# Nanobody variants against a Flavobacteriaceae dehydratase

A loop aspartate places a negative charge beside the lysine-bearing strands of this site on (3R)-hydroxymyristoyl-[acyl carrier protein] dehydratase from Flavobacteriaceae. Variants of a 125-residue nanobody (VHH) were ranked against this target. All structures and binding outcomes were computed, and none is an experimental observation.

Target sequence: MILEGFYEVSNTAVAGDTAVTTLKINKDHKIYKGHFPGRPVTPGVVLMQLFKEEAERIFNKKLQLVRADNVKFTTVFDPTLDNELILDSNLTKAGEFIKLKGIAKTKSFIVLKINSLYKVC

Starting nanobody: EVQLVESGGGLVQAGGSLRLFCAASGFTFSVAGLAWLRQAPGKRREWVAYINFRGDAQYADSVRDRFTISRDNAKNTVSLQMNSLKPEDTAIYFCAAAVGRVAFDVNDLGDYDHWGQGTQVTVSS

The predicted pose of the binder on its target:
């Protein structure tokens, strides 16, 4: 996956089925070099992949995306303005499936809302 | 001392309704996930419904659209409204809480930190 070196997890706070994870995004990652010269834009599929990797990290399992519902992109994330991205997720496993309800946001803006269903591989 | 105390169980005709209540004390209710589980005679305990501290609810397929879980953080209670009851719903119903869990699985009984003693629900045909 092209997300190698894209982010690092600086903190995760957990309460019940809720995880609030702060990511530091690498503004110099190769993803940004070909997307908009001189003005980086984070692709929507990359933002969705962050939630899959969050679920994989929290459950320590490899996952397959089954479907994503109610995906809403609200604000472009530009890591040169603020490199912190917060994943606020509700994650619940039931059998072989993991349900995720997530919000990706900065300090100022909501970037993405998503409902995802994953299957344990 | 942590306590979860169920009430509202009883005998009801098929197609009828019951509402279960669970009163909680001894832990921080407002950040806990709350669940109802049930155990029929001779069967393993199974998950029925779960509600997180933000009010998001999930249900086992067998009860979806018939049961509603809700919570009242001001009263430290969780309830289960059970409609269109079937004889197959006959079981002891347990209230359970998950506090501060990482990688929570509703079907893993070991992921629940606190349990009530249970209340009997009997649905006659």
């Amino acid at each position: 996956m092209i997300l190698e070196g894209f982010y690092e997890v600086s903190n995760t706070a957990v309460a019940g089925d809720t995880a609030v994870t702060t990511l530091k995004i690498n503004k110099d990652h190769k993803i940004y070099k070909g997307h908009f010269p001189g003005r980086p834009v984070t692709p929507g599929v990359v933002l969705m992949q962050l939630f899959k990797e969050e679920a994989e990290r929290i459950f320590n399992k490899k996952l397959q995306l089954v479907r994503a519902d109610n995906v809403k992109f609200t604000t472009v994330f530009d890591p040169t303005l603020d490199n912190e991205l917060i994943l606020d997720s509700n994650l619940t496993k039931a059998g072989e499936f993991i349900k995720l309800k997530g919000i990706a946001k900065t300090k100022s803006f909501i970037v993405l809302k998503i409902n995802s269903l994953y299957k344990v591989c | 001392e942590v306590q979860l105390v169920e009430s509202g169980g009883g005998l009801v005709q098929a197609g009828g309704s019951l509402r279960l209540f669970c009163a909680a004390s001894g832990f921080t209710f407002s950040v806990a996930g709350l669940a109802w589980l049930r155990q029929a005679p001779g069967k393993r305990r199974e998950w029925v419904a779960y509600i997180n501290f933000r009010g998001d609810a999930q249900y086992a397929d067998s009860v979806r659209d018939r049961f509603t879980i809700s919570r009242d953080n001001a009263k430290n209670t969780v309830s289960l409204q059970m409609n269109s009851l079937k004889p197959e719903d006959t079981a002891i119903y347990f209230c359970a809480a998950a506090v501060g869990r990482v990688a929570f699985d509703v079907n893993d009984l070991g992921d629940y930190d606190h349990w009530g003693q249970g209340t009997q629900v009997t649905v006659s045909s």

Numbering is sequential along each chain, and residues belong to the nanobody unless assigned to the target. Initially, CDR2 contacted target residues including Asp17, Asp88, Thr92 and Lys101, while CDR3 paired with the backbone of target Lys93. Each design was built on and compared with the baseline, the best design up to that point.

## 1. p.Val31Asp + p.Gly33Arg + p.Val102Lys

The binding prediction for p.Val31Asp + p.Gly33Arg + p.Val102Lys was a gain. In CDR1, Asp31 gave up valine's marginal contact with target Ala15 and Gly16, while Arg33 just reached target Gly16 and Asp17. In CDR3, Lys102 lost valine's packing against target Val14.

The pose shifted: framework Trp47 met target Lys99, and Tyr50 gained a hydrogen bond to target Asp17 and packing against target Thr92. Losses included the salt bridge from Asp56 to target Lys101. No single substitution could be credited, and all three entered the baseline.

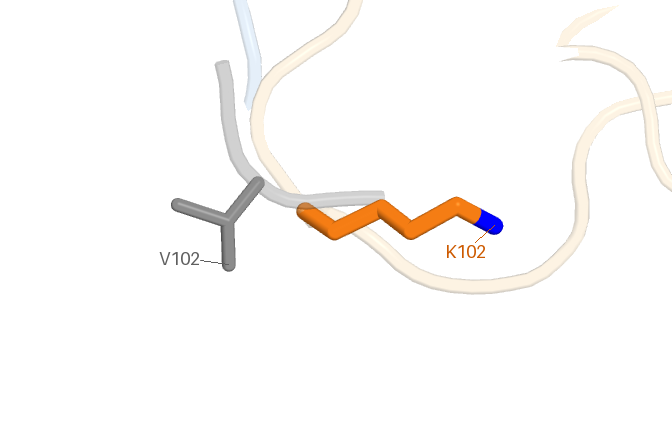
The p.Val102Lys site, with the old binder overlaid on the new pose, the old side chain gray and the new orange; target residues, blue in other close-ups, are too distant to appear. Only one of the repeated predictions is pictured each time, with dashes for its possible hydrogen bonds; the discussion ignores those that don't recur across predictions.

## 2. p.Arg54Tyr

Placed in the baseline, p.Arg54Tyr shifted predicted binding very unfavorably. Arg54 in CDR2 had rested against target Thr18 and formed a salt bridge with target Asp88. Neutral tyrosine cannot supply that charge pair, which may explain why the variant had no reliable pose. Arginine was retained.

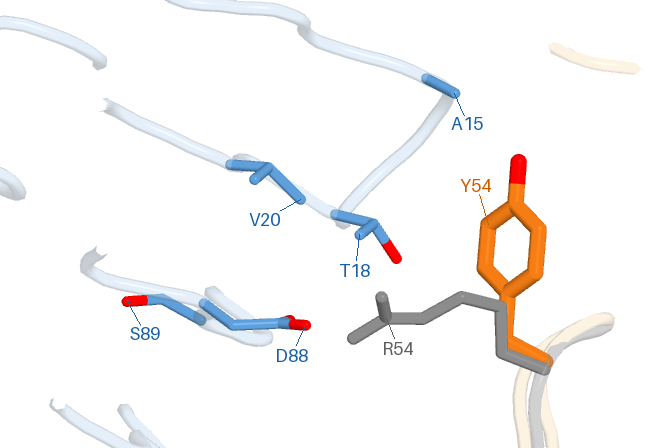
p.Arg54Tyr overlaid on the earlier pose, near target Thr18, Val20 and Asp88.

## 3. p.Val106Gln

The main point about p.Val106Gln was that it greatly weakened the modelled interaction. Val106 in CDR3 had packed against target Thr92 and Ala94 while sharing a backbone hydrogen bond with target Lys93. Compact, branched valine favors extended backbones, and the longer, polar glutamine probably suited this position poorly. The variant could not be placed with confidence and was set aside.

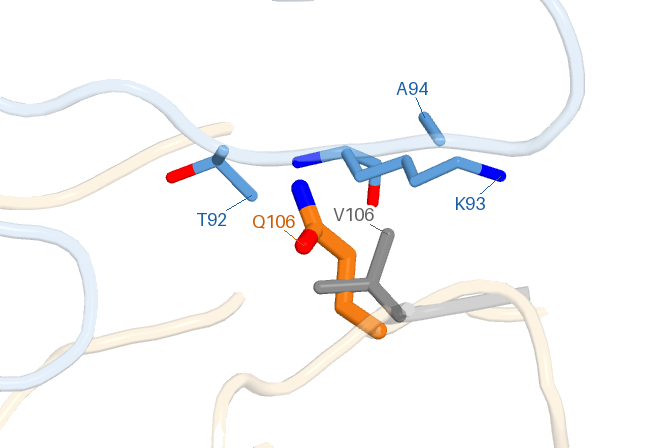
p.Val106Gln overlaid on the earlier pose, beside target Thr92, Lys93 and Ala94.

## 4. p.Phe53Asn + p.Phe104Pro + p.Asp105Ala

The expected effect of p.Phe53Asn + p.Phe104Pro + p.Asp105Ala was much weaker binding. Phe53 had contacted target Ala15, and Phe104 had grazed target Lys93. Asp105 had formed a salt bridge with that lysine and a hydrogen bond to the backbone of target Gly95. Alanine supports neither bond, and proline may have distorted CDR3, but their effects were not separated. No dependable pose emerged, and the baseline stood.

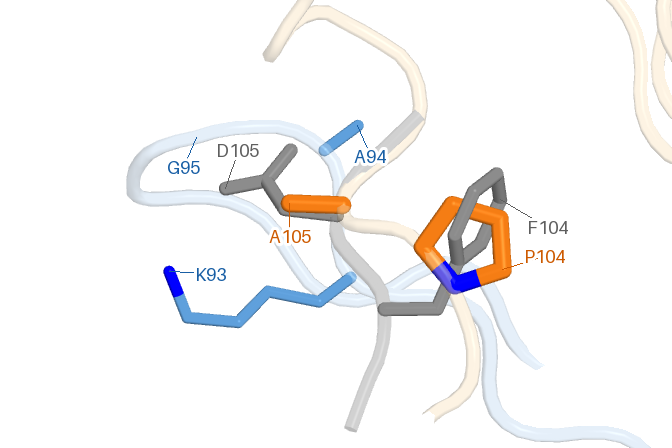
p.Phe104Pro and p.Asp105Ala overlaid on the earlier pose, with target Lys93, Ala94 and Gly95.

## 5. p.Arg33Gln + p.Asp105Gly

The computed call for p.Arg33Gln + p.Asp105Gly was a large loss of binding. Arg33 had made only glancing contact with target Gly16 and Asp17, whereas Asp105 had engaged target Lys93, Ala94 and Gly95. Removing the carboxylate and loosening CDR3 was a plausible cause, although the lost arginine could also have mattered. The pose was uncertain, and neither substitution was kept.

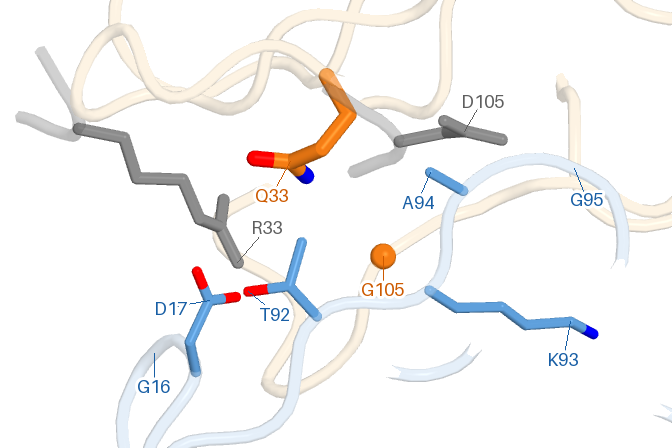
p.Arg33Gln and p.Asp105Gly, with target Gly16, Asp17, Lys93 and Gly95.

## 6. p.Gln58Ser

Introduced into the baseline, p.Gln58Ser moved predicted binding unfavorably. Gln58 in CDR2 had hydrogen-bonded to target Asn90 and the backbone of target Lys99. Serine, apparently too short to span them, only brushed target Thr92 and Lys99. Arg54 also lost its salt bridge with target Asp88. New contacts, including a salt bridge from Arg33 to target Asp17, seemed not to compensate, and glutamine stayed.

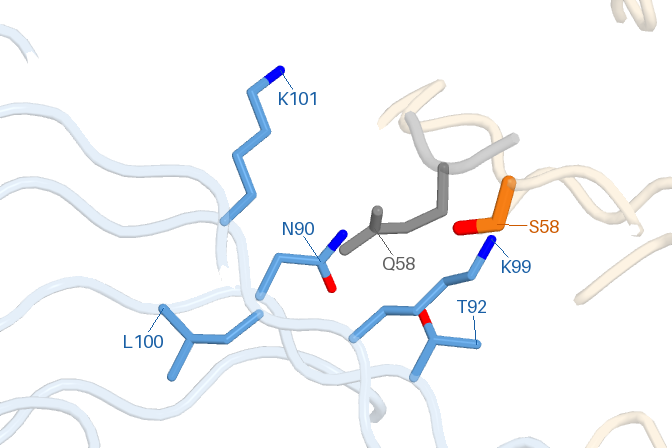
p.Gln58Ser among target Asn90, Thr92, Lys99 and Lys101.

## 7. p.Arg101Ile

The finding for p.Arg101Ile was that it sharply weakened the predicted interaction. Arg101 in CDR3 had lain against target Ala15 and Gly16 without a salt bridge. Isoleucine may lack the reach or polarity needed beside this loop, but those contacts did not readily explain so large a loss. The model gave no trustworthy placement, and Arg101 remained.

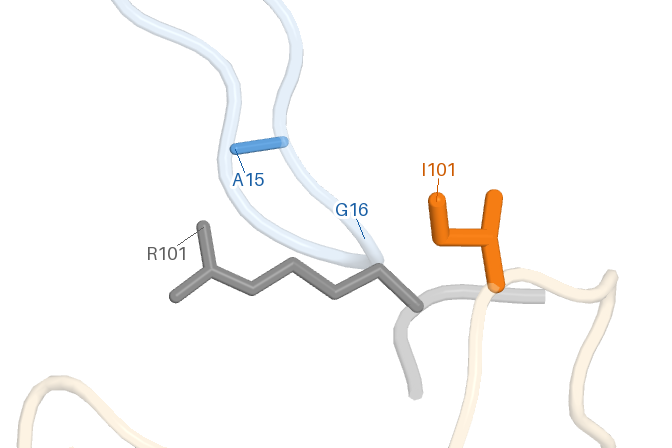
p.Arg101Ile overlaid on the earlier pose, next to target Ala15 and Gly16.

## 8. p.Phe53Leu + p.Gln58Glu + p.Asp105Tyr

With p.Phe53Leu + p.Gln58Glu + p.Asp105Tyr, binding was expected to become far weaker. Leucine replaced the ring that had touched target Ala15. Glutamate removed the hydrogen-bond donor of Gln58 near target Asn90 and Lys99, and tyrosine removed the charge opposite target Lys93. Any of these could have contributed to the lack of a credible pose, and none was carried forward.

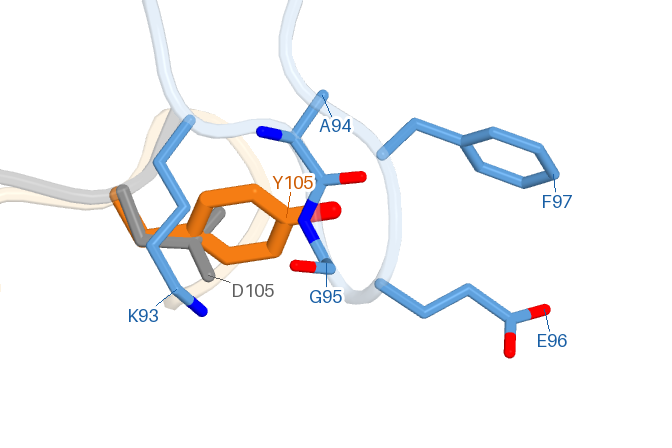
p.Asp105Tyr overlaid on the earlier pose, along target Lys93 to Phe97.

## 9. p.Tyr50Asn + p.Tyr59Glu

The predicted binding result for p.Tyr50Asn + p.Tyr59Glu was a gain. Tyr50 had hydrogen-bonded to target Asp17 and packed against target Thr92, whereas Asn50 only skimmed the threonine. Glu59 preserved a backbone hydrogen bond to target Lys99.

Neighbors picked up contacts: Trp47 with target Thr92, Asn52 with target Asp17, and the Ala57 backbone with target Lys101. A smaller residue at position 50 may have let CDR2 settle more closely. Both substitutions joined the baseline.

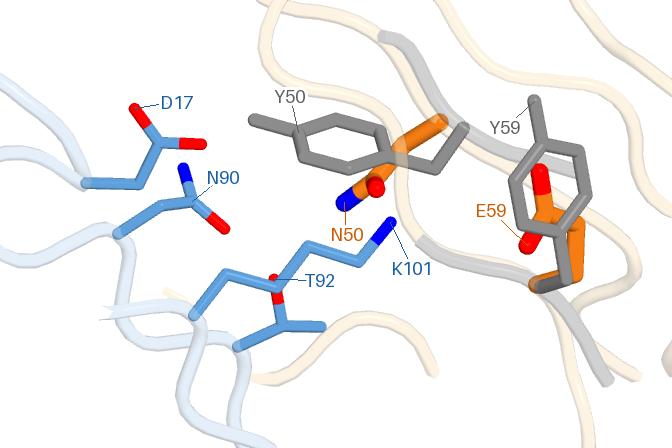
p.Tyr50Asn and p.Tyr59Glu, with target Asp17, Asn90, Thr92 and Lys101.

## 10. p.Asn52Lys + p.Gln58Gly

Added to the new baseline, p.Asn52Lys + p.Gln58Gly shifted computed binding strongly for the worse. Asn52 had hydrogen-bonded to target Asp17 and Thr18, and Gln58 had spanned target Asn90, Thr92, Lys99 and Lys101. Lysine was perhaps too long despite its complementary charge, while glycine left no side chain to reach the strands. The complex could not be modelled reliably, and both amides were retained.

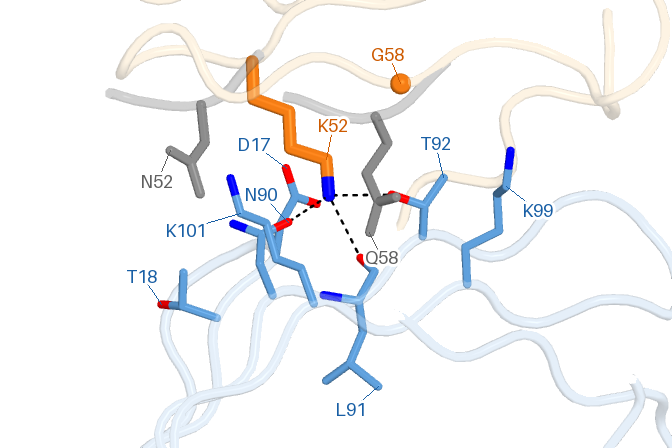
p.Asn52Lys and p.Gln58Gly, with target Asp17, Thr18, Asn90, Thr92 and Lys99.

## 11. p.Asn50Tyr

The point to note about p.Asn50Tyr was that it weakened the modelled interaction. Restored tyrosine regained its hydrogen bond to target Asp17 and its packing against target Thr92, and Phe53 again met target Ala15. However, Trp47 lost contact with that threonine.

Because Glu59 was unchanged, this reversal isolated a preference for Asn50, which was kept. Tyrosine's richer direct contacts may have come at a cost to the fit of its neighbors.

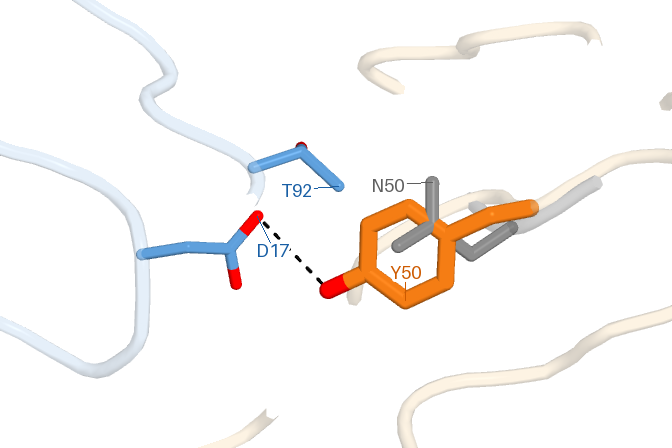
p.Asn50Tyr beside target Asp17 and Thr92.

## 12. p.Arg54Tyr + p.Gln58Val + p.Asp105Trp

The predicted effect of p.Arg54Tyr + p.Gln58Val + p.Asp105Trp was a steep fall in binding. The original side chains had supplied salt bridges to target Asp88 and Lys93 and hydrogen bonds to target Asn90, Gly95 and Lys99. Uncharged, largely hydrophobic replacements probably matched these polar partners badly, although their shares of the loss were unknown. No convincing pose was obtained, and the baseline was unchanged.

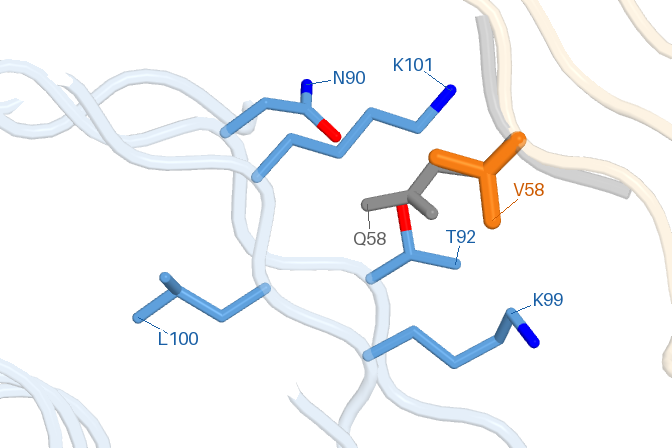
p.Gln58Val overlaid on the earlier pose, among target Asn90, Thr92, Lys99 and Lys101.

## 13. p.Arg33Gln + p.Arg54Met + p.Ala103Tyr

The call for p.Arg33Gln + p.Arg54Met + p.Ala103Tyr was a large predicted loss. In this baseline, Arg33 and Arg54 formed salt bridges with target Asp17 and Asp88, respectively, while Ala103 had no persistent contact. Neutralizing both arginines offered one explanation, and added bulk in CDR3 another. The variant's orientation was unresolved, and it was dropped.

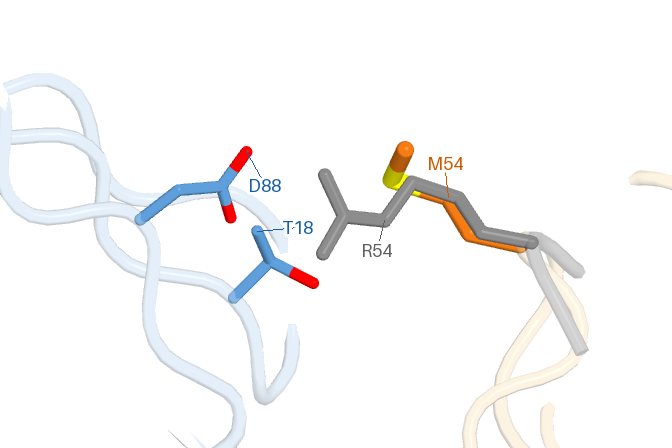
p.Arg54Met overlaid on the earlier pose, near target Thr18 and Asp88.

## 14. p.Val106Trp

Placed in the baseline, p.Val106Trp made predicted binding much less favorable. A large indole replaced the valine lying against target Thr92 and Ala94, and may have obstructed backbone pairing with target Lys93. As with glutamine, no reliable pose resulted, suggesting that compact shape mattered and hydrophobicity alone was insufficient. Valine was kept.

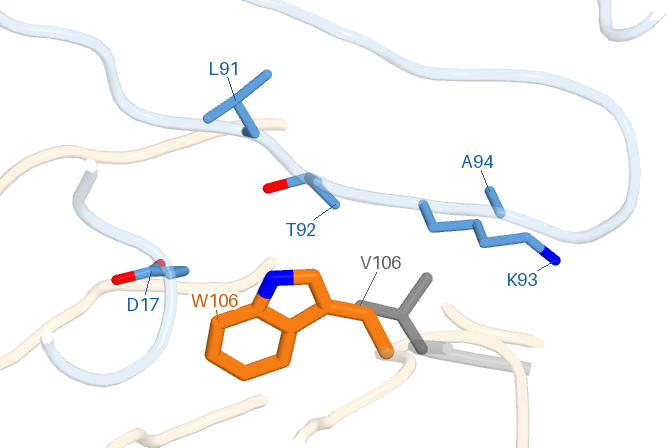
p.Val106Trp overlaid on the earlier pose, with target Asp17 and Leu91 to Ala94.

## 15. p.Gln58Glu + p.Lys102His + p.Asp105Tyr

The main result for p.Gln58Glu + p.Lys102His + p.Asp105Tyr was a greatly weakened computed interaction. Lys102 had scarcely reached target Gly16, whereas Gln58 had hydrogen-bonded to target Asn90 and Lys99, and Asp105 had paired with target Lys93. Design 8 shared the substitutions at positions 58 and 105 and likewise lacked a dependable pose, which implicated that pair without distinguishing its members. The baseline stood.

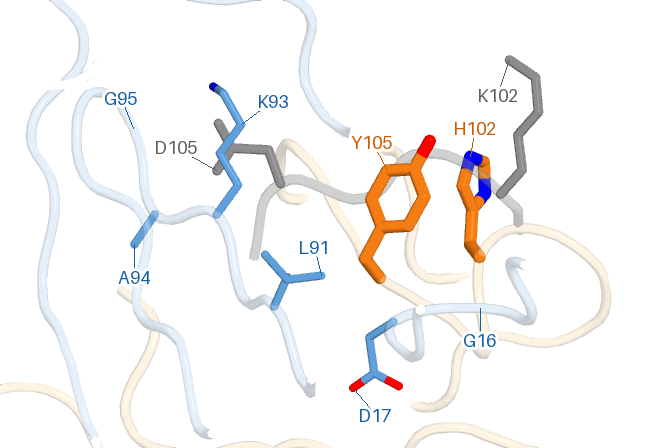
p.Lys102His and p.Asp105Tyr overlaid on the earlier pose, with target Gly16, Asp17, Lys93 and Gly95.

## 16. p.Lys102Gly + p.Asn107Asp

The expected consequence of p.Lys102Gly + p.Asn107Asp was much weaker binding. Lys102 had only brushed target Gly16, as had Asn107 target Ala94 and Gly95, so direct contacts did not explain the loss. Greater flexibility or a more negative charge might have altered CDR3. The variant could not be positioned with confidence and was not kept.

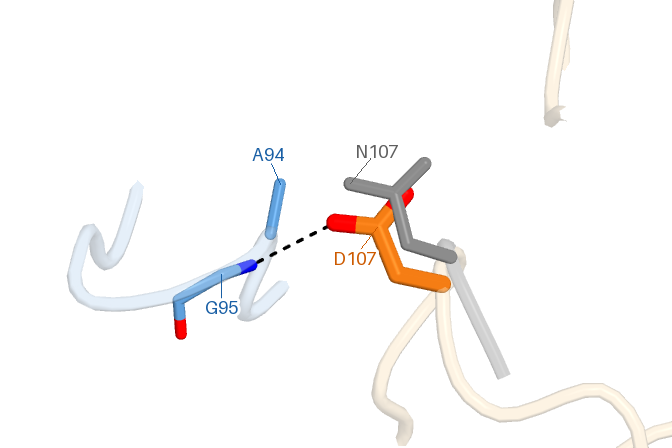
p.Asn107Asp beside target Ala94 and Gly95.

## 17. p.Phe53Ser

The binding prediction for p.Phe53Ser was a large gain. Phe53 had no lasting target contact in this baseline, whereas Ser53 hydrogen-bonded to target Asp17 through both backbone and side chain. A small hydroxyl suits a carboxylate, and removing the ring probably allowed a closer approach.

The pose shifted, bringing Asp31 against target Gly16 and letting both Asp31 and Arg33 hydrogen-bond to the backbone of target Asp17. Asn52 released its hydrogen bond to that aspartate, and Trp47 left target Thr92 and Lys99. The substitution was retained.

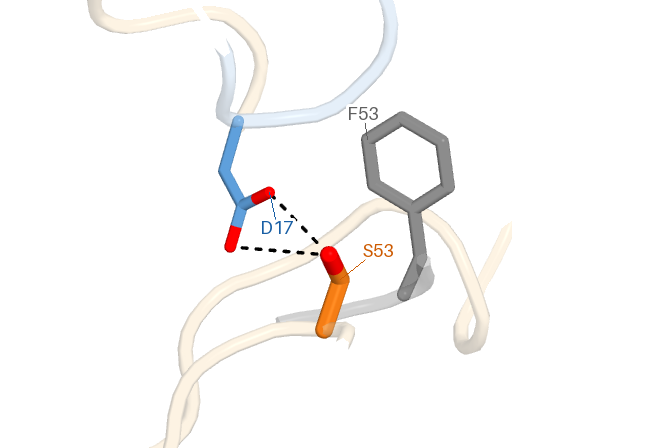
p.Phe53Ser beside target Asp17.

## The highest-ranked design

Design 17 ranked best, with predicted binding far better than the start and a confidently modelled interface. It carried p.Val31Asp + p.Gly33Arg + p.Tyr50Asn + p.Phe53Ser + p.Tyr59Glu + p.Val102Lys.

Final sequence: EVQLVESGGGLVQAGGSLRLFCAASGFTFSDARLAWLRQAPGKRREWVANINSRGDAQEADSVRDRFTISRDNAKNTVSLQMNSLKPEDTAIYFCAAAVGRKAFDVNDLGDYDHWGQGTQVTVSS

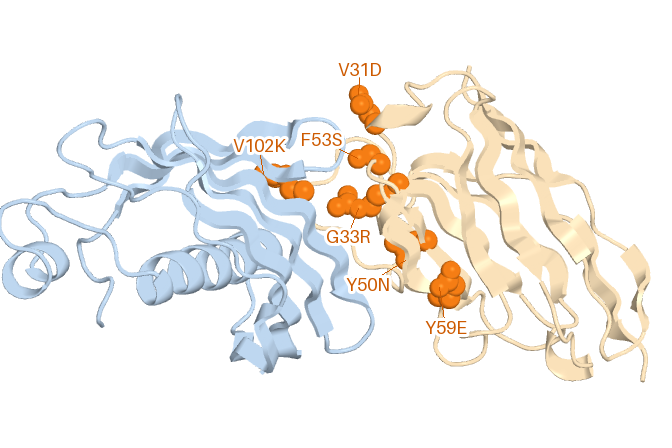
The whole final complex, with the target pale blue, the nanobody pale orange and side chains that differ from the start as orange spheres.

## What the predictions favored

The predictions favored two anchoring regions. Around target Asp17, these called for a small hydrogen-bond donor at position 53, supported by the Asp31 backbone and the long, basic Arg33. At target Lys93, Phe104 and Val106 provided backbone pairing and Asp105 an opposing charge. Compact valine outranked both alternatives at position 106, and every design lacking Asp105 fared much worse, although each carried other substitutions.

Around these anchors, Asn52 hydrogen-bonded to target Asn90, and Asp56 formed a salt bridge with target Lys101. Nonpolar surface was covered by Lys102 against target Val14, Ala19 and Ile58, Ala103 against target Phe59, and Trp47 against target Ala94.

Single substitutions also supported keeping Asn50, Arg54, Gln58 and Arg101, although they were assessed before the last shift in pose and none was among the final contacts. The predictions disfavored aromatic bulk at positions 50, 53 and 106, shortening Gln58, and removing the charges that had faced target Asp88 and Lys93.